Q: The target is a YchJ family protein from Catenovulum sediminis: MENCPCCSGLKFKDCCADKISRKNPAQTPLELMRARYSAYAVKDIDFLVFSQDSRTHSGNIRQEIVDFANAVKFIKLEIHNHQHDNETQGHVNFSAYYASNGQIHRLTENSQFIFKDGEWFYLSGDTDFSTLKINRNETCPCGSGKKFKRCCANK

The starting minibinder is: QEEIERLLDRIEELMEFLSSEQLSALIVILMMRLVRGGFSPENREAIQELIRALAKEAAKKRKRGDGGEDNEEKFEEAMKIIIELMRRLQQ

Modelled complex:
Amino acid sequence: MENCPCCSGLKFKDCCADKISRKNPAQTPLELMRARYSAYAVKDIDFLVFSQDSRTHSGNIRQEIVDFANAVKFIKLEIHNHQHDNETQGHVNFSAYYASNGQIHRLTENSQFIFKDGEWFYLSGDTDFSTLKINRNETCPCGSGKKFKRCCANK
Amino acid sequence: QEEIERLLDRIEELMEFLSSEQLSALIVILMMRLVRGGFSPENREAIQELIRALAKEAAKKRKRGDGGEDNEEKFEEAMKIIIELMRRLQQ
């Protein structure tokens, strides 16, 4: 019914839903990256904890994910490059756009993924951040068709 | 470790010049980096303390009713410092 948050052009049920529920686990780094992005958008915290390599978990990872997910509204994902580097490693280079406190921000990351025990896991990433300058009367970049001041500026 | 202290001191100086919206944006960056992991318990606590300091400053500015004025130049500097700080704190 709803378009997938990951901006693949597919419906959520035909794109990330089965990856998040793990009914049909992600088979590529790109599929996992899209599923994790969608999970942030729908706030599926269990999947986000599960799909991040346990070696990176803090003792507070669940609450940290909750706090971050509640602080942002994800609005757009752009995939720049992805590669299945070998049987167990891959990367995805992407930009994610989010609204927070009336501003639109962009993060760009080269994310590393590992394959183990039949599933892909997020491992790490080199991230860069910027803030977009959006006039309040411009059309909101989220694709709603509304002016920014009547849409994501209220986040 | 002297460079980490210098970066933290500079962030503290910059906070005064940033709007509550800009301070909140820095907090989100720090939250995202915490989720990604790779920090010792001590460095994790230092990051949490920075988040609390930024949040306290943002709240003070909202309490005054105007949130403070944006400062783009200082905000860009603060973002670069946070990125470098996180890189140095990572194990």

All structures and binding changes here are computational predictions, not laboratory measurements.

What do the binder mutations M32G and V35A do?

A: M32 lies against target F68, T127 and F129, and V35 meets Q52, E64 and I65. The modelled interaction gets stronger, making this the running best. A35 keeps target I65, while binder L34 gains target E64. Smaller side chains may let the helix settle closer.

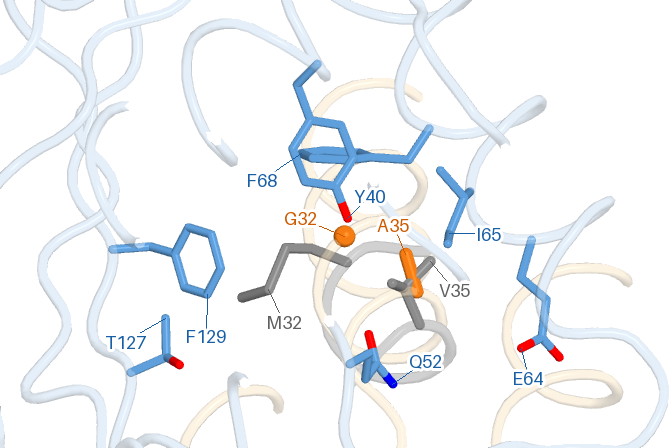
M32G and V35A near target I65 and F68, with old side chains gray, new ones orange and target residues blue. Each close-up shows one of several predicted models, with close polar atoms joined by dashes; only those that persist from model to model count as bonds in the text.

Q: What about R36I, G37L and R44K?

A: R36 and R44 form salt bridges with target E109 and E64, respectively; G37 grazes target T56. Predicted affinity is far lower. K44 keeps its bridge, but I36 touches only target Y122, and binder G38 loses its backbone hydrogen bond to target T56. Both losses probably matter.

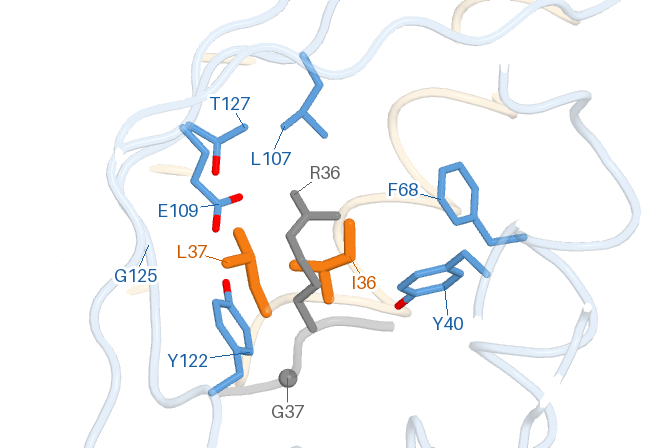
R36I and G37L near target E109 and Y122.

Q: And R36M, G37R and E72D?

A: R36 pairs with target E109, while G37 and E72 make only glancing contacts. The set is predicted to be strongly deleterious. M36 shifts to target Y40 and F68, R37 reaches target G125, and D72 bridges to target K133, apparently without replacing what R36 supplied.

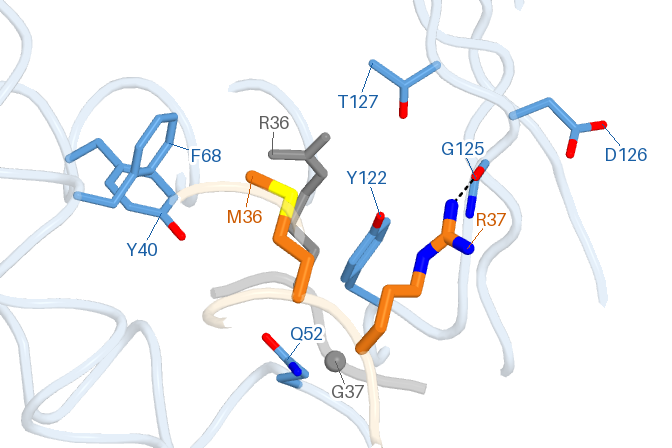
R36M and G37R near target Y40, F68 and G125.

Q: How do V28I, R33L and A35V fare?

A: V28 touches target F68 and Y98, A35 touches target I65, and R33 has no steady partner. The modelled interaction gets much weaker. I28 and V35 add contacts, but binder R36 no longer rests against target E109 and Y122, suggesting that extra bulk disturbs its fit.

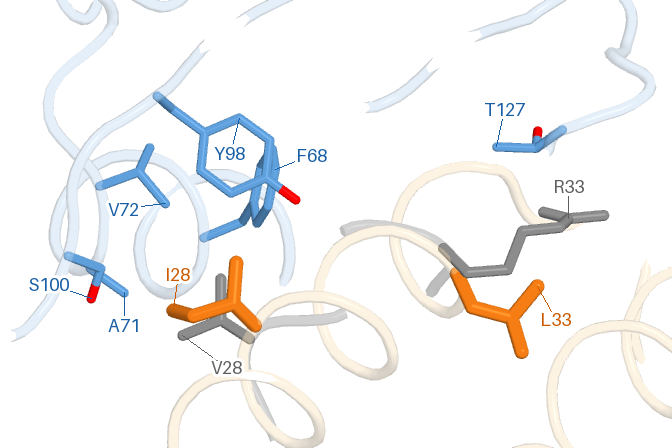
V28I and R33L with target F68, Y98 and T127.

Q: What happens with A35N and R36V?

A: A35 sits against target I65, and R36 bridges to target E109. Predicted affinity falls sharply. N35 hydrogen-bonds to target Y40, but valine cannot form a salt bridge, and the backbone bond to target T56 disappears, likely outweighing the gain.

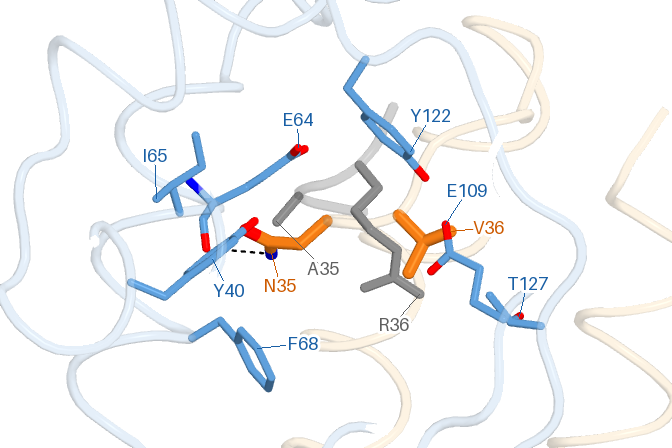
A35N and R36V near target Y40, I65 and E109.

Q: And L34I, Q48E and F75Q?

A: L34 contacts target E64, which Q48 skims; F75 brushes target T131. These are predicted to be highly deleterious. The binder cannot be placed reliably, so repulsion between its E48 and target E64 is only a guess.

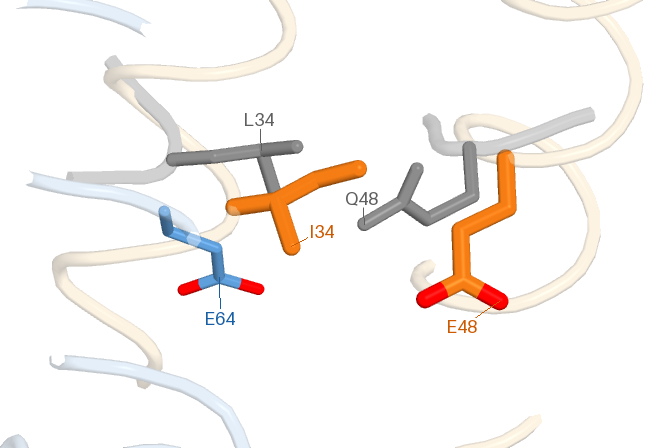
L34I and Q48E near target E64, overlaid on the earlier pose.

Q: What comes of V28D, E72S and M79L?

A: V28 rests on target F68 and Y98; the other two hardly reach the target. The modelled interaction gets weaker. L79 gains target F129, while D28 leaves the rings to hydrogen-bond with target S100 and N101. A charge probably suits that aromatic patch poorly.

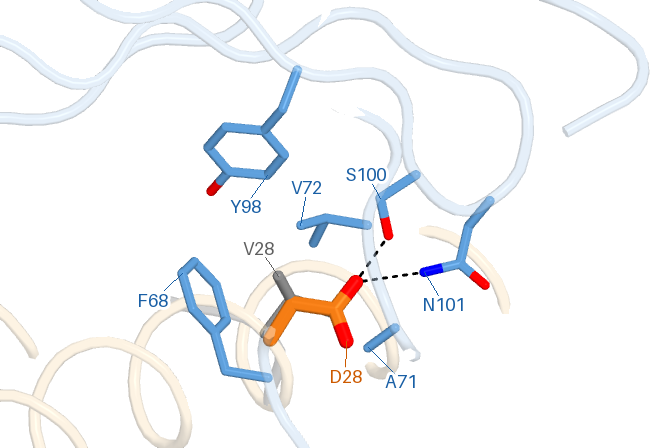
V28D near target F68, Y98, S100 and N101.

Q: How about R33M and E72L?

A: R33 lacks a steady contact, and E72 only grazes target K133. Predicted affinity is about the same, so the running best stays. M33 picks up target F129, but neither original side chain seems essential.

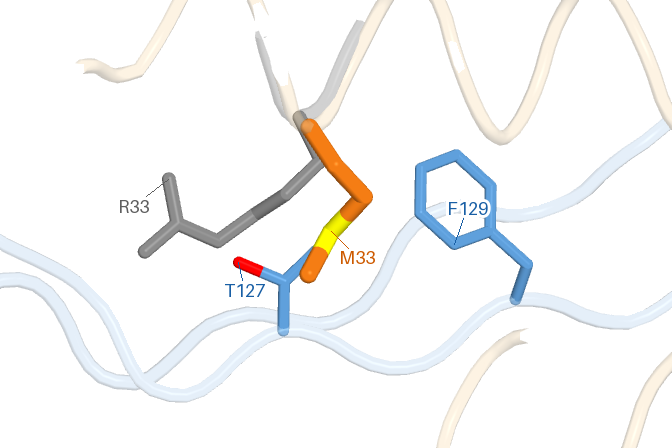
R33M near target T127 and F129.

Q: What of M31R, R36F and I83Q?

A: M31 touches target D67, F68 and A71; R36 pairs with target E109; I83 lies on target D128 and F129. The trial is predicted to be neutral and is not kept. F36 nestles among target F68, L107 and Y122, R31 bridges to target D67, and Q83 bonds to the target's F129 backbone. Together these may offset the lost bridge.

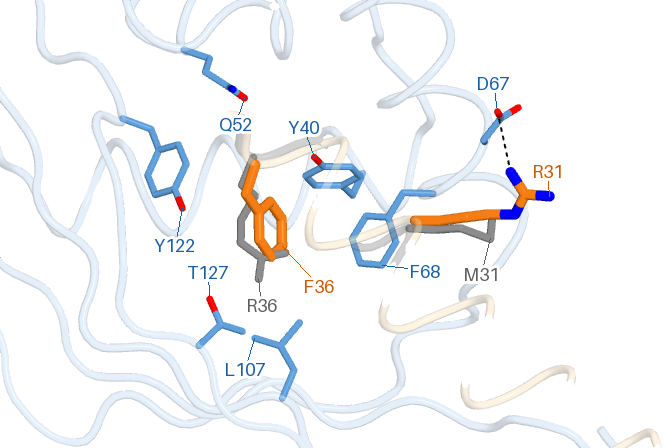
M31R and R36F near target D67, F68, L107 and Y122.

Q: And D9G, I29V and I83K?

A: D9 has no steady target contact; both isoleucines touch target F129, and I83 also meets target D128. Predicted affinity is higher, and this becomes the running best. V29 keeps its contact, while K83 forms a salt bridge with target D128 and a hydrogen bond to the F129 backbone. That pairing plausibly helps, though no mutation is tested alone.

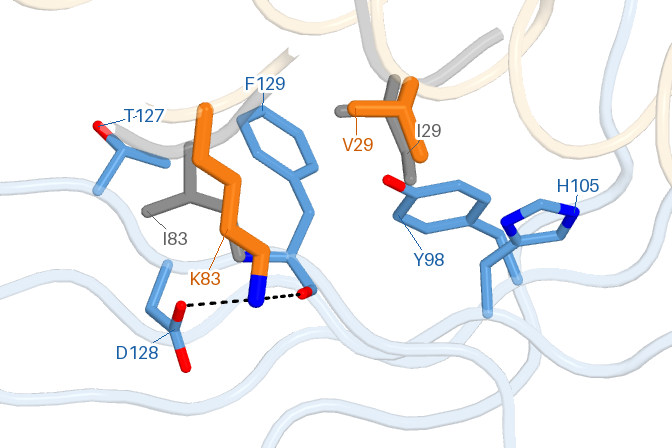
I29V and I83K near target D128 and F129.

Q: What do A35H and R44S do?

A: A35 now touches target I65 and F68, and R44 meets target S58, N60 and E64. The modelled interaction weakens. H35 adds a hydrogen bond to target Y40, but S44 holds nothing steadily, so losing the bridge to target E64 is a likely cost.

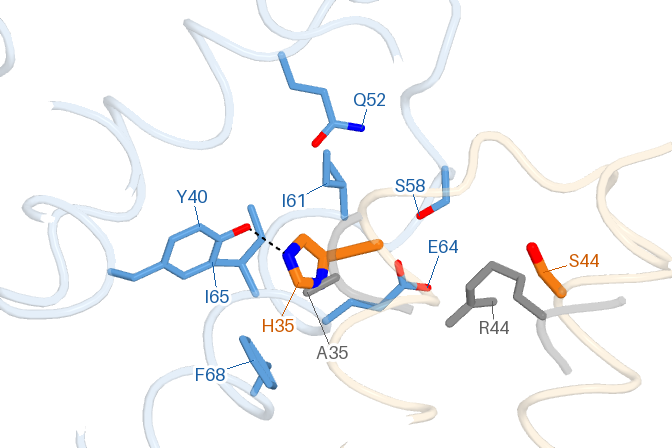
A35H and R44S near target Y40, S58 and E64.

Q: How do E21Q and S24Q fare?

A: E21 and S24 lightly brush target Q103 and N101, respectively. Predicted affinity is essentially unchanged, and neither is kept. Both glutamines engage target N101, while binder V28 loses target Y98. Contacts at this edge may be worth little.

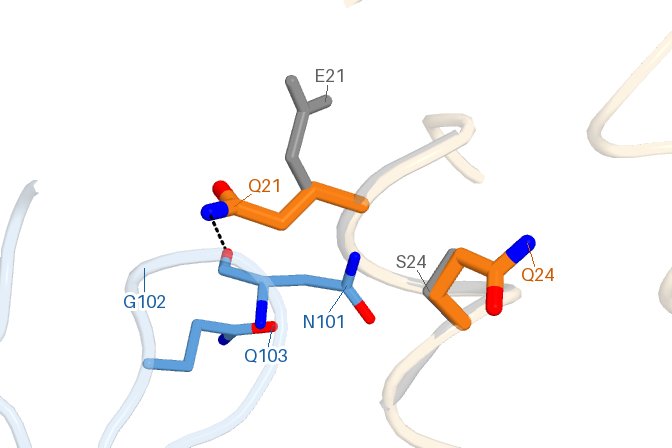
E21Q and S24Q near target N101 and Q103.

Q: What about F75Y and M79E?

A: Both old residues skim target T131, and M79 also grazes target F129. The pair is predicted to be deleterious. Y75 hydrogen-bonds to target T131, and E79 lies against target F129, perhaps an unfavorable place to shield a charge from water.

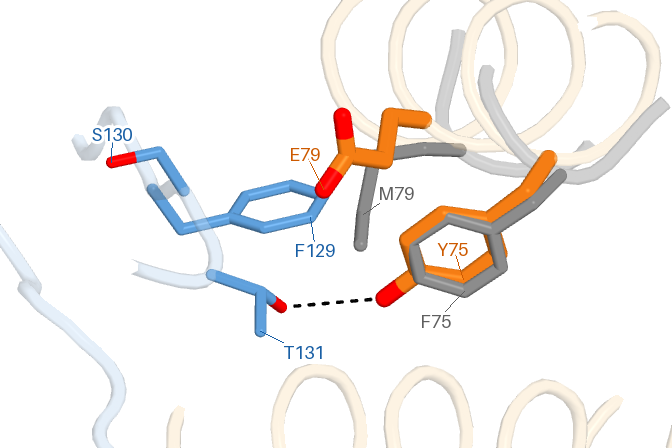
F75Y and M79E near target F129 and T131.

Q: And A35G, R36K and R44L?

A: A35 rests on target I65 and F68, and the arginines bridge to target E109 and E64. Predicted affinity is much lower. The binder adopts a different pose, with K36 pairing with target D126 and L44 making no steady contact. The original bridges may help set its orientation.

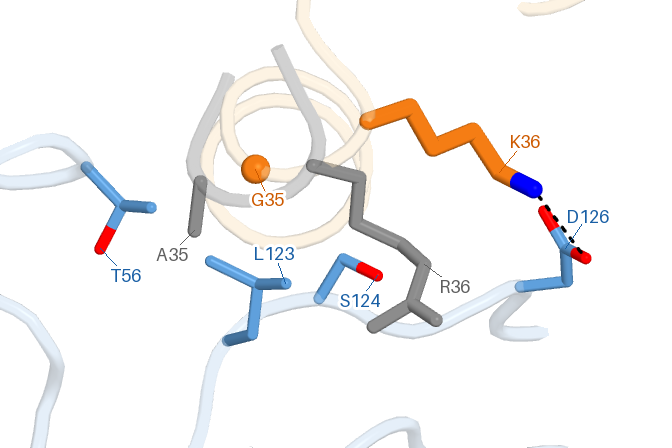
A35G and R36K near target T56 and D126, with the old binder overlaid on the new pose.

Q: What happens with M31S and R36Q?

A: M31 covers target D67, F68 and A71, and R36 engages target E109 and Y122. The modelled interaction gets far weaker. Q36 hydrogen-bonds to both of those partners but carries no charge, and S31 scarcely reaches the target. Lost charge pairing and lost nonpolar contact could each contribute.

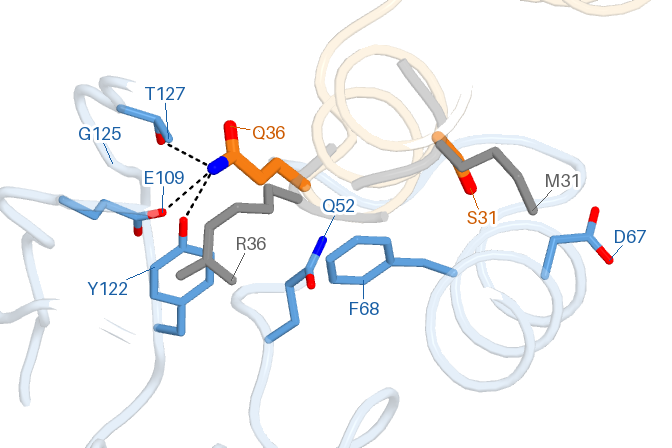
M31S and R36Q near target F68, E109 and Y122.

Q: How about L34D and A35E?

A: L34 lies against target E64, and A35 against target I65 and F68. This is predicted to be severely deleterious. No dependable complex emerges, but acidic side chains would plausibly repel target E64 and suit its nonpolar neighbors badly.

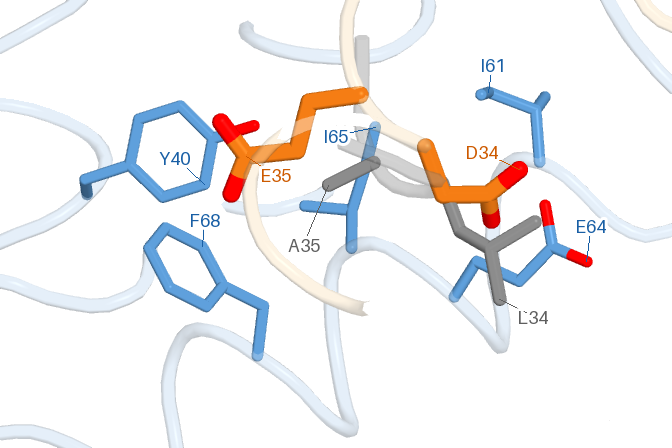
L34D and A35E near target E64, I65 and F68, overlaid on the earlier pose.

Q: And V28M, V29I and K83E?

A: V28 touches target Y98 and H105, V29 touches target F129, and K83 bridges to target D128. Predicted affinity drops steeply. The binder's placement is too uncertain to read contacts from; charge reversal beside target D128 and crowding at binder position 28 are possible causes.

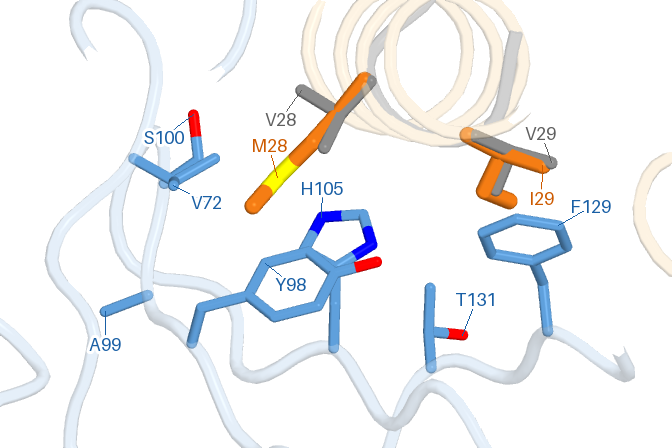
V28M and V29I near target Y98, H105 and F129, overlaid on the earlier pose.

Q: Which design is best overall?

A: The one carrying D9G, I29V, M32G, V35A and I83K, whose predicted affinity is far higher than the starting design's: QEEIERLLGRIEELMEFLSSEQLSALIVVLMGRLARGGFSPENREAIQELIRALAKEAAKKRKRGDGGEDNEEKFEEAMKIIKELMRRLQQ

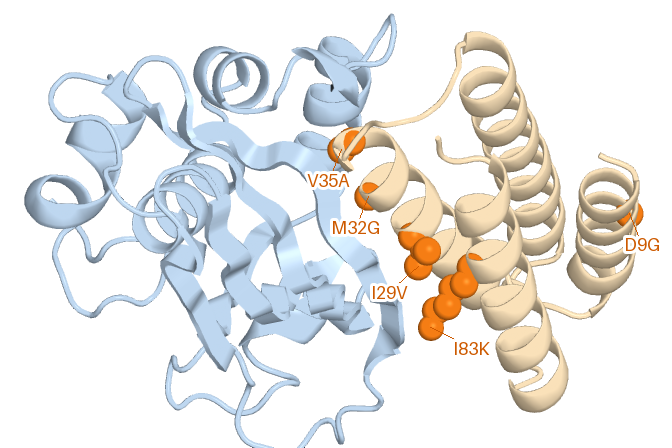
The final complex, with the target pale blue, the binder pale orange and mutated side chains as orange spheres.

Q: What does this target want from a binder?

A: The predictions favor positive side chains facing its acidic residues: binder R36 at target E109, R44 at target E64, and K83 at target D128. Every trial replacing R36 has much lower predicted affinity, except the one placing phenylalanine there alongside M31R and I83Q.

They also favor compact nonpolar contacts along the binder's second helix: valines at 28 and 29 against target Y98, H105 and F129, methionine at 31 over target F68, leucine at 34, and small residues at 32 and 35. The following loop keeps a backbone hydrogen bond from binder G38 to target T56.

They argue against acidic residues at binder positions 28, 34, 35, 48, 79 and 83, and against added bulk at 28 or 35, even when it brings more contacts. Because the mutations all come in groups, each single-position preference remains an inference.